Reworking a nanobody against a bacterial monooxygenase, one design at a time

Target, antibiotic biosynthesis monooxygenase from Desulfobacteraceae (possibly one domain of it): MKISAVTVRVKKTFVNDFIEASKIHQADTVKEEGNLRFDFLQSLDDPTLFLFYEAYKSQADIEIHRKADSYRSWREAVDPWMSVPRVGVGYRAVAPDEGESFGYP
Binder, the starting nanobody: EVQLQESGGGLVQAGGSLRLSCAASGSISSFFQTGWYRQAPGKQREVVAVILSSGTTDYVDSVKGRFTISRDNAKNTVYLQMNSLKPEDTAVYYCNVISLGPRIFVEWGKGTLVTVSS

Here is the predicted structure of the unmutated complex.
Amino acid sequence: MKISAVTVRVKKTFVNDFIEASKIHQADTVKEEGNLRFDFLQSLDDPTLFLFYEAYKSQADIEIHRKADSYRSWREAVDPWMSVPRVGVGYRAVAPDEGESFGYP
Amino acid sequence: EVQLQESGGGLVQAGGSLRLSCAASGSISSFFQTGWYRQAPGKQREVVAVILSSGTTDYVDSVKGRFTISRDNAKNTVYLQMNSLKPEDTAVYYCNVISLGPRIFVEWGKGTLVTVSS
């Protein structure tokens, strides 16, 4: 299982546009067989700051995600609105433990 | 489905002007965003300017004050007015359109070459 937190900062004039496009992206991503979780979160303190909390069954499933037409279309739409390059950090599950129950109920 | 056709590229002296056009086969007023991008030899394609359906525009810093993106909904055309051109503006220029619906749709033009001589 592969877990990551991806931080995105957007230009302030595009915050609502980023939300609109990324809700579509989130809905598409959770339909992927290899996806366990894809949460789209906005900072309470800084409305230009967002987090994607992601979990996939395997590294191969992440590669399938990155090759998807929906991923490419989302990237092409939102890349002009980002104020800095997005940052991804990998994690392992400490609690709850990794397993088949890790994901949405 | 949507086809994009760029025009207006060519060779121009530094300090000169060009106006690029991007004609769409569908209504551009229905697109969420339209934009101009460029790719210089050996470099990655970069955004130059975008215009959203709201009318919001944004530009890469290196072209601010020199380039203007606009659209004519009646002609289904997006323009890039390029003034005070510099040799570093030499690139293939591409337009794109983005629509939002159940899925995000992106369509690209084939590109038009702009060469700025010193």

Both chains are numbered sequentially, so the nanobody positions don't follow an antibody numbering scheme. The structures and outcomes below are all computed, not measured: treat each effect as a likely but unverified prediction from a structural model.

The site on the target is mostly helical. Its helix residues are D17, E20, A21, I24, D28, S73, W74, E76, A77, P80 and W81, and K11 and F14 sit in loops. That makes a greasy surface with acidic residues around it and one lysine at the side.

In the starting nanobody, CDR1 supplied F32, against target D17 and W81, and Q33, which packed on and hydrogen-bonded to W81. Framework V47 and CDR2 V50 covered P80. Also in CDR2, L52 touched F14 and D17, T56 touched F14, and D58 packed on F14 and formed a salt bridge with K11. From CDR3, I98 met A77, L100 met E20, A21 and I24, I104 met A21, I24, S73 and W74, and V106 met S73 and E76. Framework W108 packed on E76 and hydrogen-bonded to it.

Each design below was built on the best design so far and compared with it.

1. The first replacement was T56I, in CDR2. Predicted binding was essentially unchanged, so the starting nanobody remained the best design so far. Binder T56 had packed on target F14, and I56 did the same. The extra greasy surface probably found little new to cover.

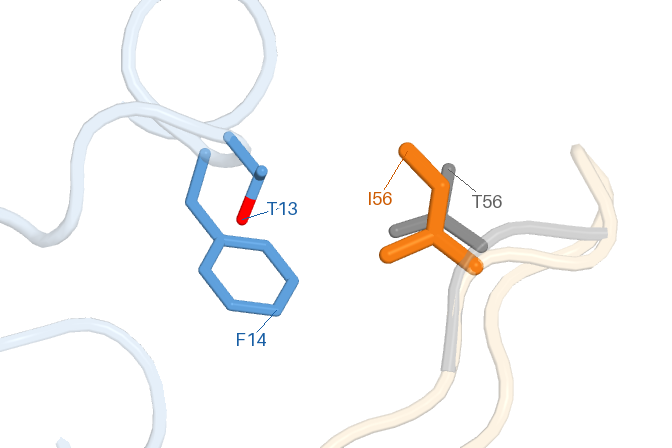
T56I, with the old side chain in gray, the new one in orange and target residues T13 and F14 in blue. Dashes in these pictures mark polar contacts in a single prediction; only those that persist from model to model count as bonds in the text.

2. This design paired I98M with L100N, both in CDR3. It was far inferior by the score and was dropped. Binder I98 had packed on target A77, and L100 on E20, A21 and I24. The model gave no reliable placement for the variant, so its contacts can't be read. Polar N100 probably suited the greasy A21 and I24 poorly, but the two replacements weren't separated.

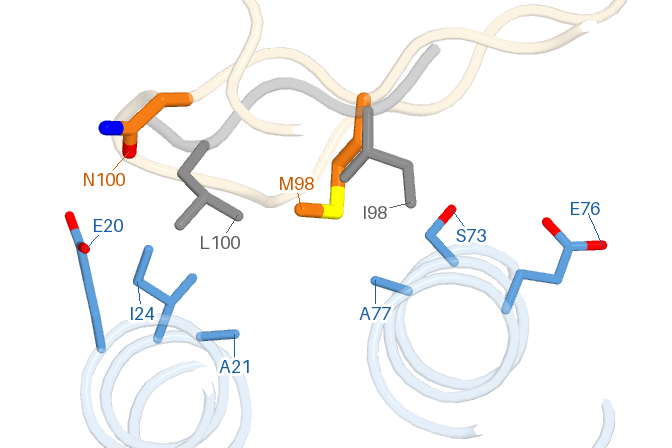
I98M and L100N, near target residues E20, A21, I24, S73, E76 and A77.

3. F32N, in CDR1, was the only replacement here. Predicted binding was reduced, and the best design so far stood. F32 had packed on target D17 and W81, while N32 made only a marginal contact with E20. The CDR2 contacts changed too: V50 moved from P80 to F14, L52 lost D17 and T56 lost F14. A small polar side chain probably couldn't replace the aromatic surface against W81.

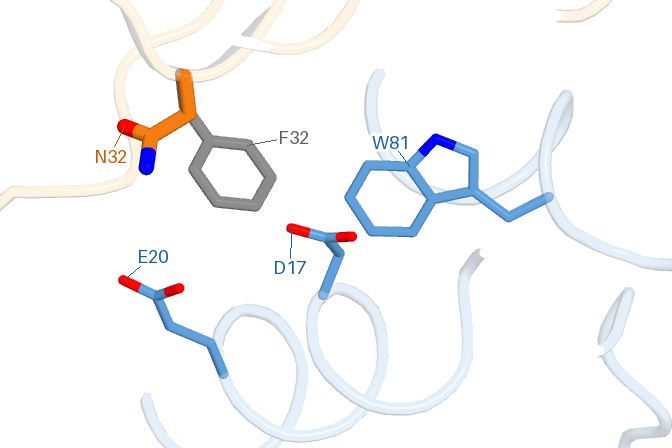
F32N, near target residues D17, E20 and W81.

4. Next came V50Y, in CDR2, which was far inferior by the score and wasn't kept. Y50 still packed on target P80, as V50 had, but binder Q33 no longer packed on W81. The larger ring may have crowded its surroundings, though the contacts alone don't account for so large a drop.

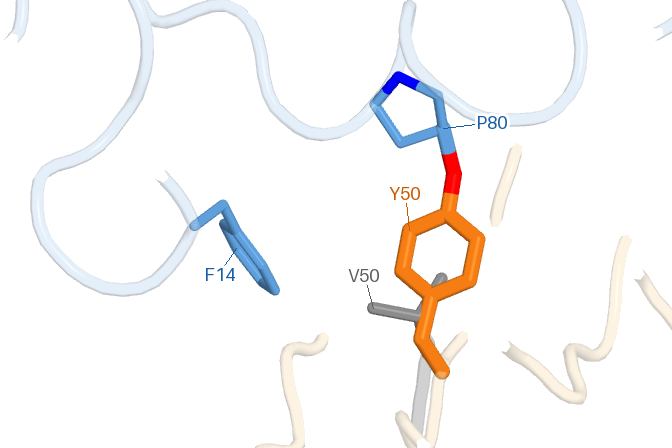
V50Y, near target residues F14 and P80.

5. T56M returned to the CDR2 position of the first design. It was inferior by the score, and the best design so far didn't change. Where T56 had packed on target F14, M56 packed on T13 instead. Losing the aromatic partner probably cost more than the new neighbor returned.

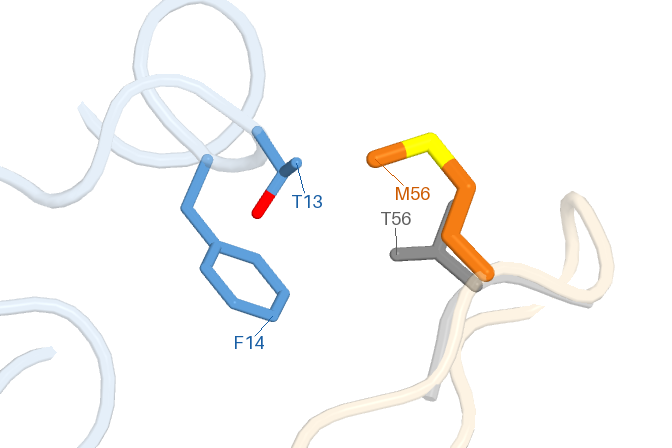
T56M, near target residues T13 and F14.

6. Two replacements went in together: D58R in CDR2 and V106W in CDR3. Predicted binding was greatly reduced, so neither was carried forward. Binder D58 had paired with target K11 and packed on F14, while V106 had packed on S73 and E76. The variant had no trustworthy pose. R58 would put a positive charge near K11's own, a likely problem, but the share due to W106 is unknown.

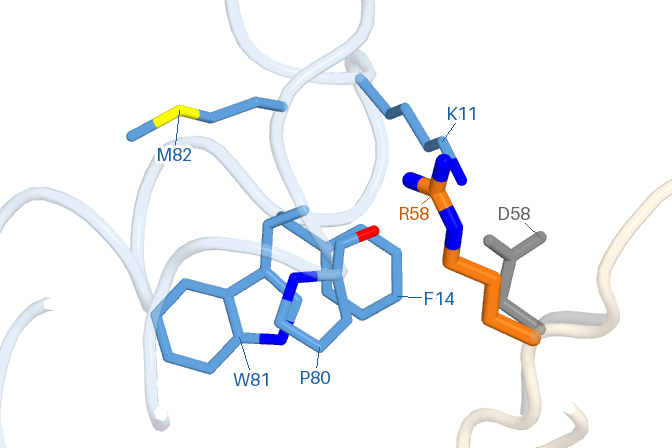
D58R laid onto the earlier design's pose, near target residues K11, F14, P80, W81 and M82.

7. L52N in CDR2 was combined with L100Y in CDR3. The pair was inferior by the score and was set aside. L52 had packed on target F14 and D17, and N52 held no lasting contact. Y100 kept A21 and I24 but lost E20. Elsewhere, binder V50 picked up F14 and T56 let go of it. Polar N52 probably gave up useful greasy contact, although the pair leaves the blame shared.

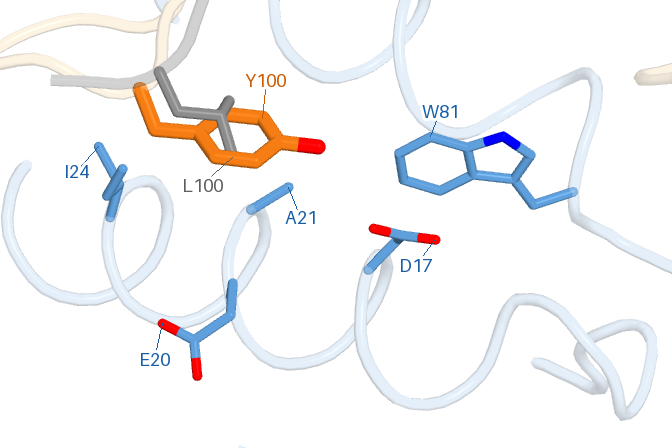
L100Y, near target residues D17, E20, A21, I24 and W81.

8. L52M, in CDR2, was tested alone. It was superior by the score and became the best design so far. M52 kept L52's packing on target F14 and D17 and added W81. A longer side chain that is still greasy probably covers more of this aromatic patch.

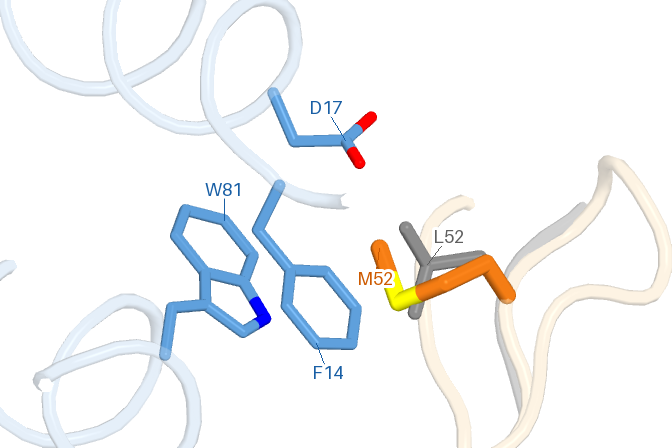
L52M, near target residues F14, D17 and W81.

9. On top of M52, this design carried Q33H in CDR1 and L100I in CDR3. Predicted binding fell sharply, and M52 alone was retained. H33 packed on target F14, D17 and W81 and hydrogen-bonded to D17, but the bond to W81 was gone. I100 kept E20 and I24 and lost A21. Binder F32 also lost W81, and V47 and V50 both left P80. The new bond evidently didn't make up for this wider rearrangement, and neither replacement can be singled out.

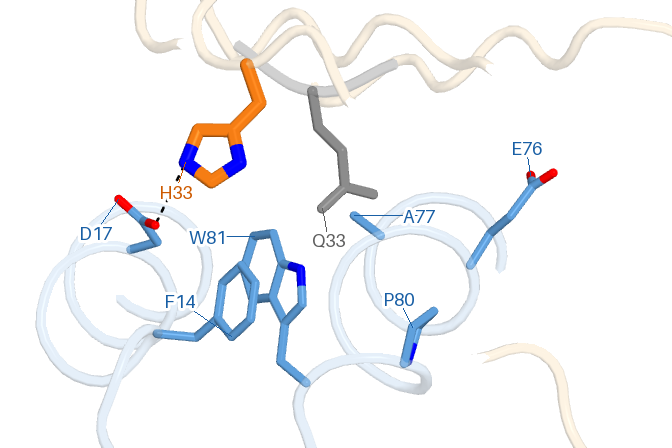
Q33H, near target residues F14, D17, E76, A77, P80 and W81.

10. L100M and V106H, both in CDR3, were introduced together. The design was far inferior by the score and went no further. M100 kept all of L100's contacts, with target E20, A21 and I24. H106 kept S73 and E76, added R72 and hydrogen-bonded to S73. Binder R103 gained a salt bridge with D28, I104 a backbone hydrogen bond to S73, and I98 packing on E76, while W108 lost its hydrogen bond to E76. On contacts alone this looks healthy, so the size of the drop is unexplained.

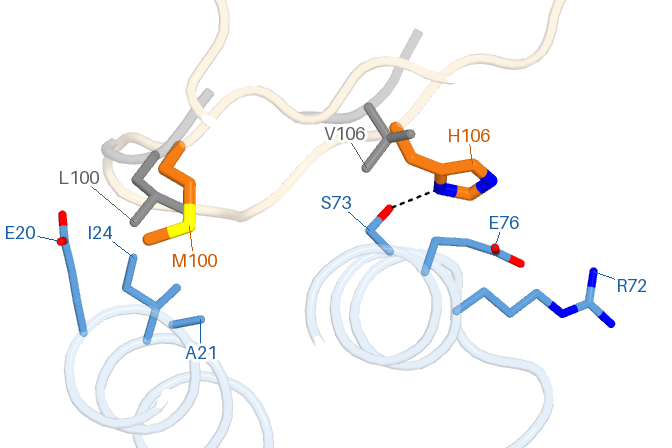
L100M and V106H, near target residues E20, A21, I24, R72, S73 and E76.

11. I98R came with P102E, again in CDR3. Predicted binding was greatly reduced, and the best design so far stayed in place. R98 gave up I98's packing on target A77 for a salt bridge with E76 and a hydrogen bond to S73, and E102 formed a salt bridge with K31. The whole pose shifted, however, and binder Q33 lost its contacts with W81. The new charge pairs probably didn't repay what the shift cost.

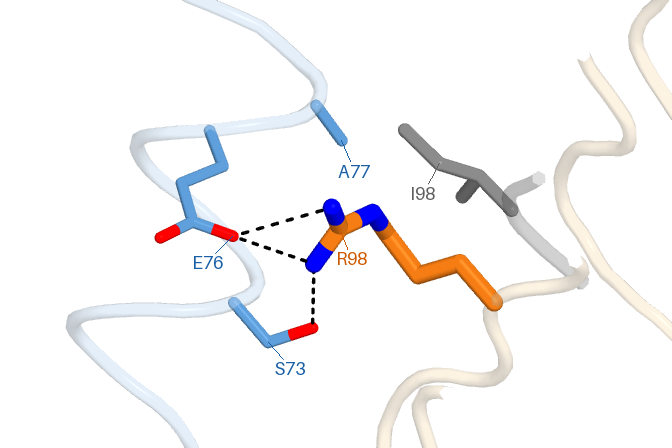
I98R, near target residues S73, E76 and A77.

12. F32V in CDR1 was joined by G101P in CDR3. This was inferior by the score and wasn't adopted. F32 had packed on target D17 and W81, while V32 only grazed D17. P101 did gain packing on E20. Valine is probably too small to reach what phenylalanine covered, though P101 may have contributed to the loss.

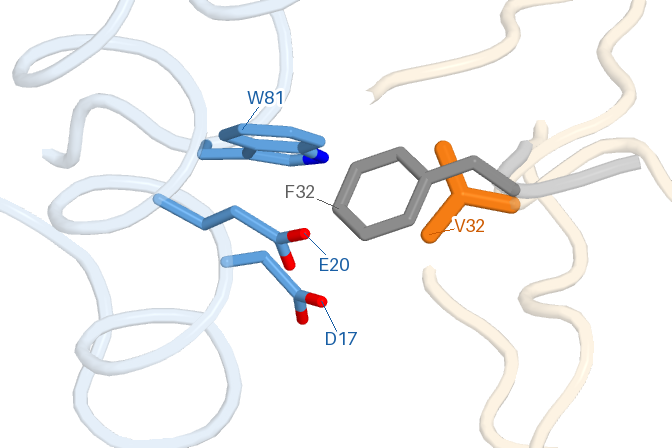
F32V, near target residues D17, E20 and W81.

13. I104T, in CDR3, was a lone replacement. Predicted binding was greatly reduced, and the design was rejected. I104 had packed on target A21, I24, S73 and W74, and with T104 the model no longer produced a dependable pose. A smaller, more polar side chain probably fills this greasy pocket badly.

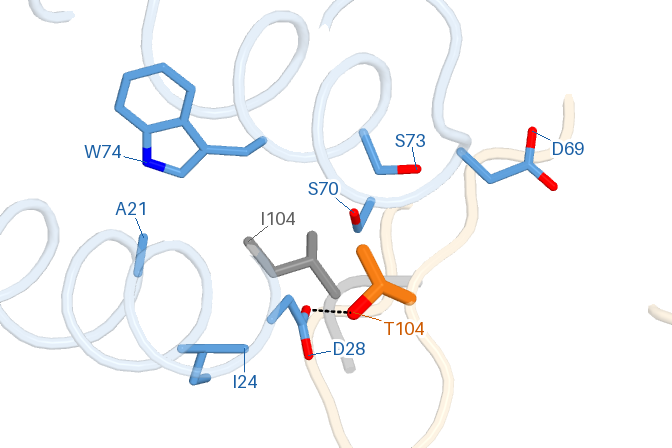
I104T, near target residues A21, I24, D28, D69, S70, S73 and W74.

14. I98D, also in CDR3 and also alone, was far inferior by the score, so I98 stayed. I98 had packed on target A77, and no credible pose emerged for D98. A negative charge here would sit near E76, which is probably unfavorable.

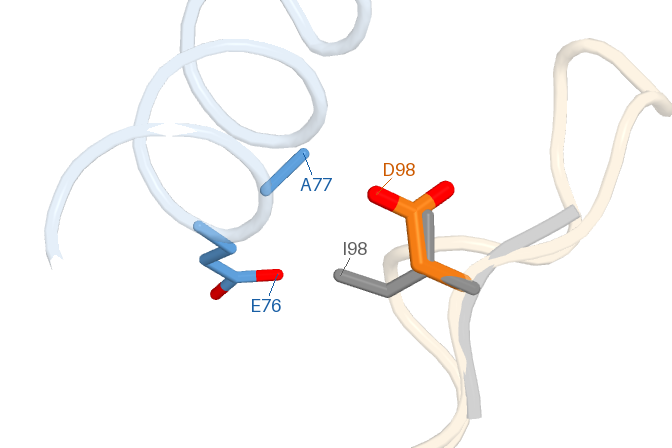
I98D laid onto the earlier design's pose, near target residues E76 and A77.

15. I98V and R103S were made together in CDR3. Predicted binding was improved, and both joined M52 in the best design so far. V98 still packed on target A77, and S103, like R103, made only faint contact with I24 and D28. Binder Q33 gained a hydrogen bond to the backbone of A77. The slimmer V98 may have helped, but the pair doesn't show which replacement mattered.

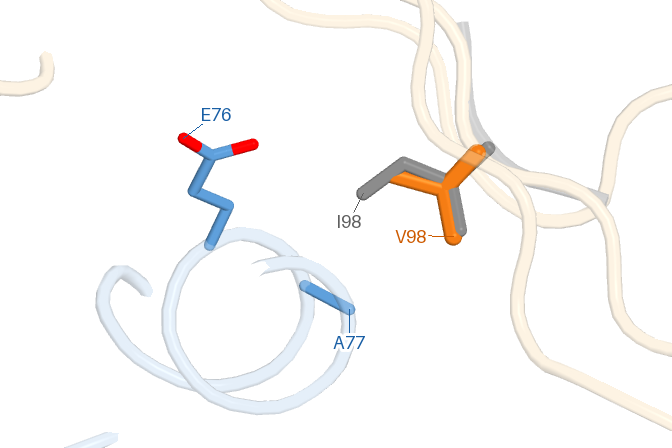
I98V, near target residues E76 and A77.

16. F32Y in CDR1 was paired with M52F in CDR2. The result was far inferior by the score, and F32 and M52 were kept. Y32 retained the packing on target D17 and W81 and added hydrogen bonds to D17 and E20, and F52 matched M52's contacts. Against that, binder Q33 lost its bond to A77 and L100 lost I24. Those losses seem too small to explain the result.

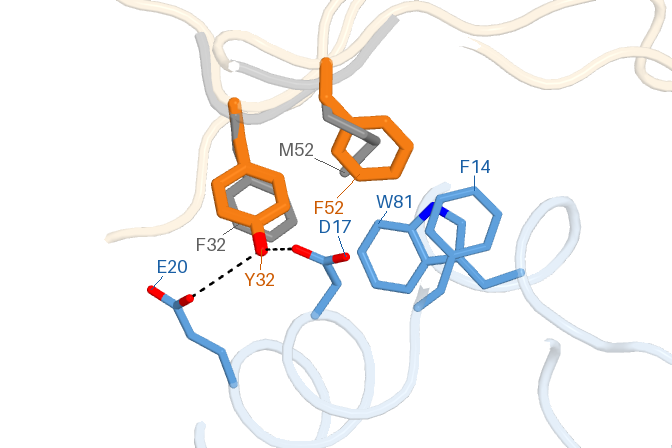
F32Y and M52F, near target residues F14, D17, E20 and W81.

17. F32L in CDR1 and I104L in CDR3 formed the next pair. Predicted binding was reduced, and the best design so far was unchanged. L32 held target W81 but lost D17, while L104 kept every contact of I104. Binder Q33 again lost its bond to A77. The missing aromatic ring at 32 is a plausible cause, but not an isolated one.

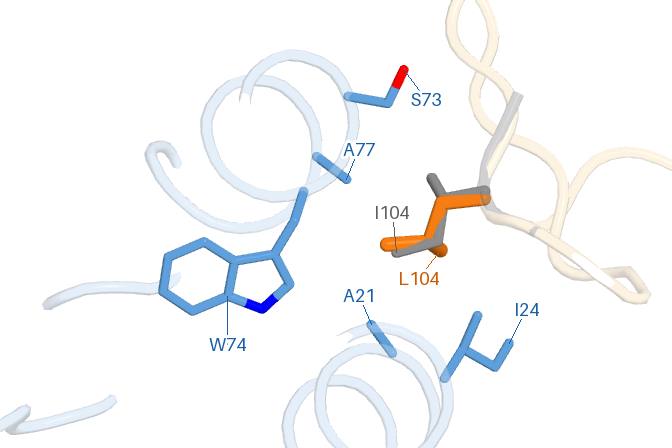
I104L, near target residues A21, I24, S73, W74 and A77.

18. Q33N in CDR1 was combined with D58T in CDR2. The design was inferior by the score and wasn't carried forward. Q33 had bonded to target W81 and the A77 backbone, and the shorter N33 only brushed both residues. T58 kept its packing on F14 but had a hydrogen bond to K11 in place of the salt bridge. Both changes probably weakened the interface.

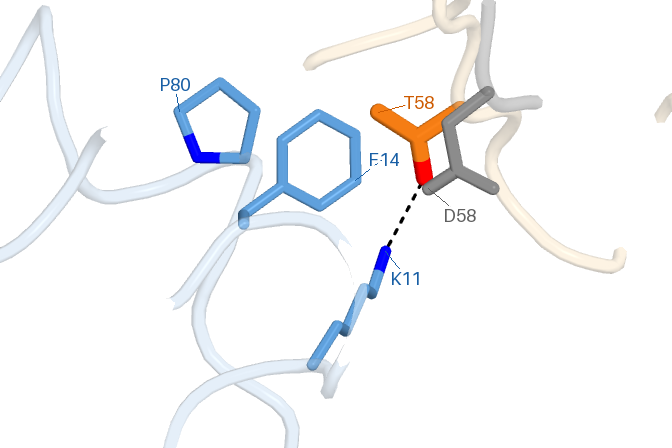
D58T, near target residues K11, F14 and P80.

The overall best was therefore the design with L52M, I98V and R103S, predicted to be far superior to the starting nanobody: EVQLQESGGGLVQAGGSLRLSCAASGSISSFFQTGWYRQAPGKQREVVAVIMSSGTTDYVDSVKGRFTISRDNAKNTVYLQMNSLKPEDTAVYYCNVVSLGPSIFVEWGKGTLVTVSS

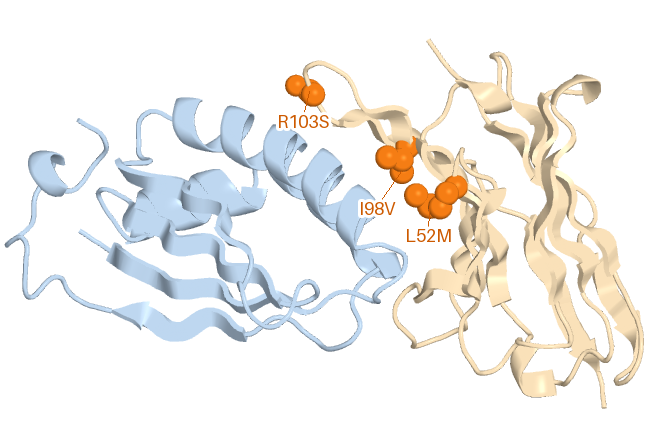
The whole final complex, with the target in pale blue, the binder in pale orange and the side chains that differ from the start as orange spheres.

What does this target want from a binder? The predictions favor a greasy core with a few well-placed polar contacts. At 32, keep phenylalanine against D17 and W81: asparagine alone did worse, and valine, leucine and tyrosine did worse in pairs. At 52, a long, flexible, greasy side chain is favored, with methionine the one clear gain. At 50, valine suits P80 and tyrosine doesn't. At 104, isoleucine fills the pocket lined by A21, I24 and W74, and threonine should be avoided.

At 98, a small greasy side chain suits A77. Aspartate failed alone and arginine failed in a pair, so charge looks unwelcome there. Leucine at 100 and valine at 106 were never beaten, but their alternatives were tested only in pairs. The same doubt covers Q33, which bonds to W81 and A77, and D58, whose negative charge answers K11. Position 56 is more tolerant, provided contact with F14 survives. Finally, added hydrogen bonds or salt bridges didn't rescue designs that scored poorly, so new polar contacts alone are a weak reason to expect better binding here.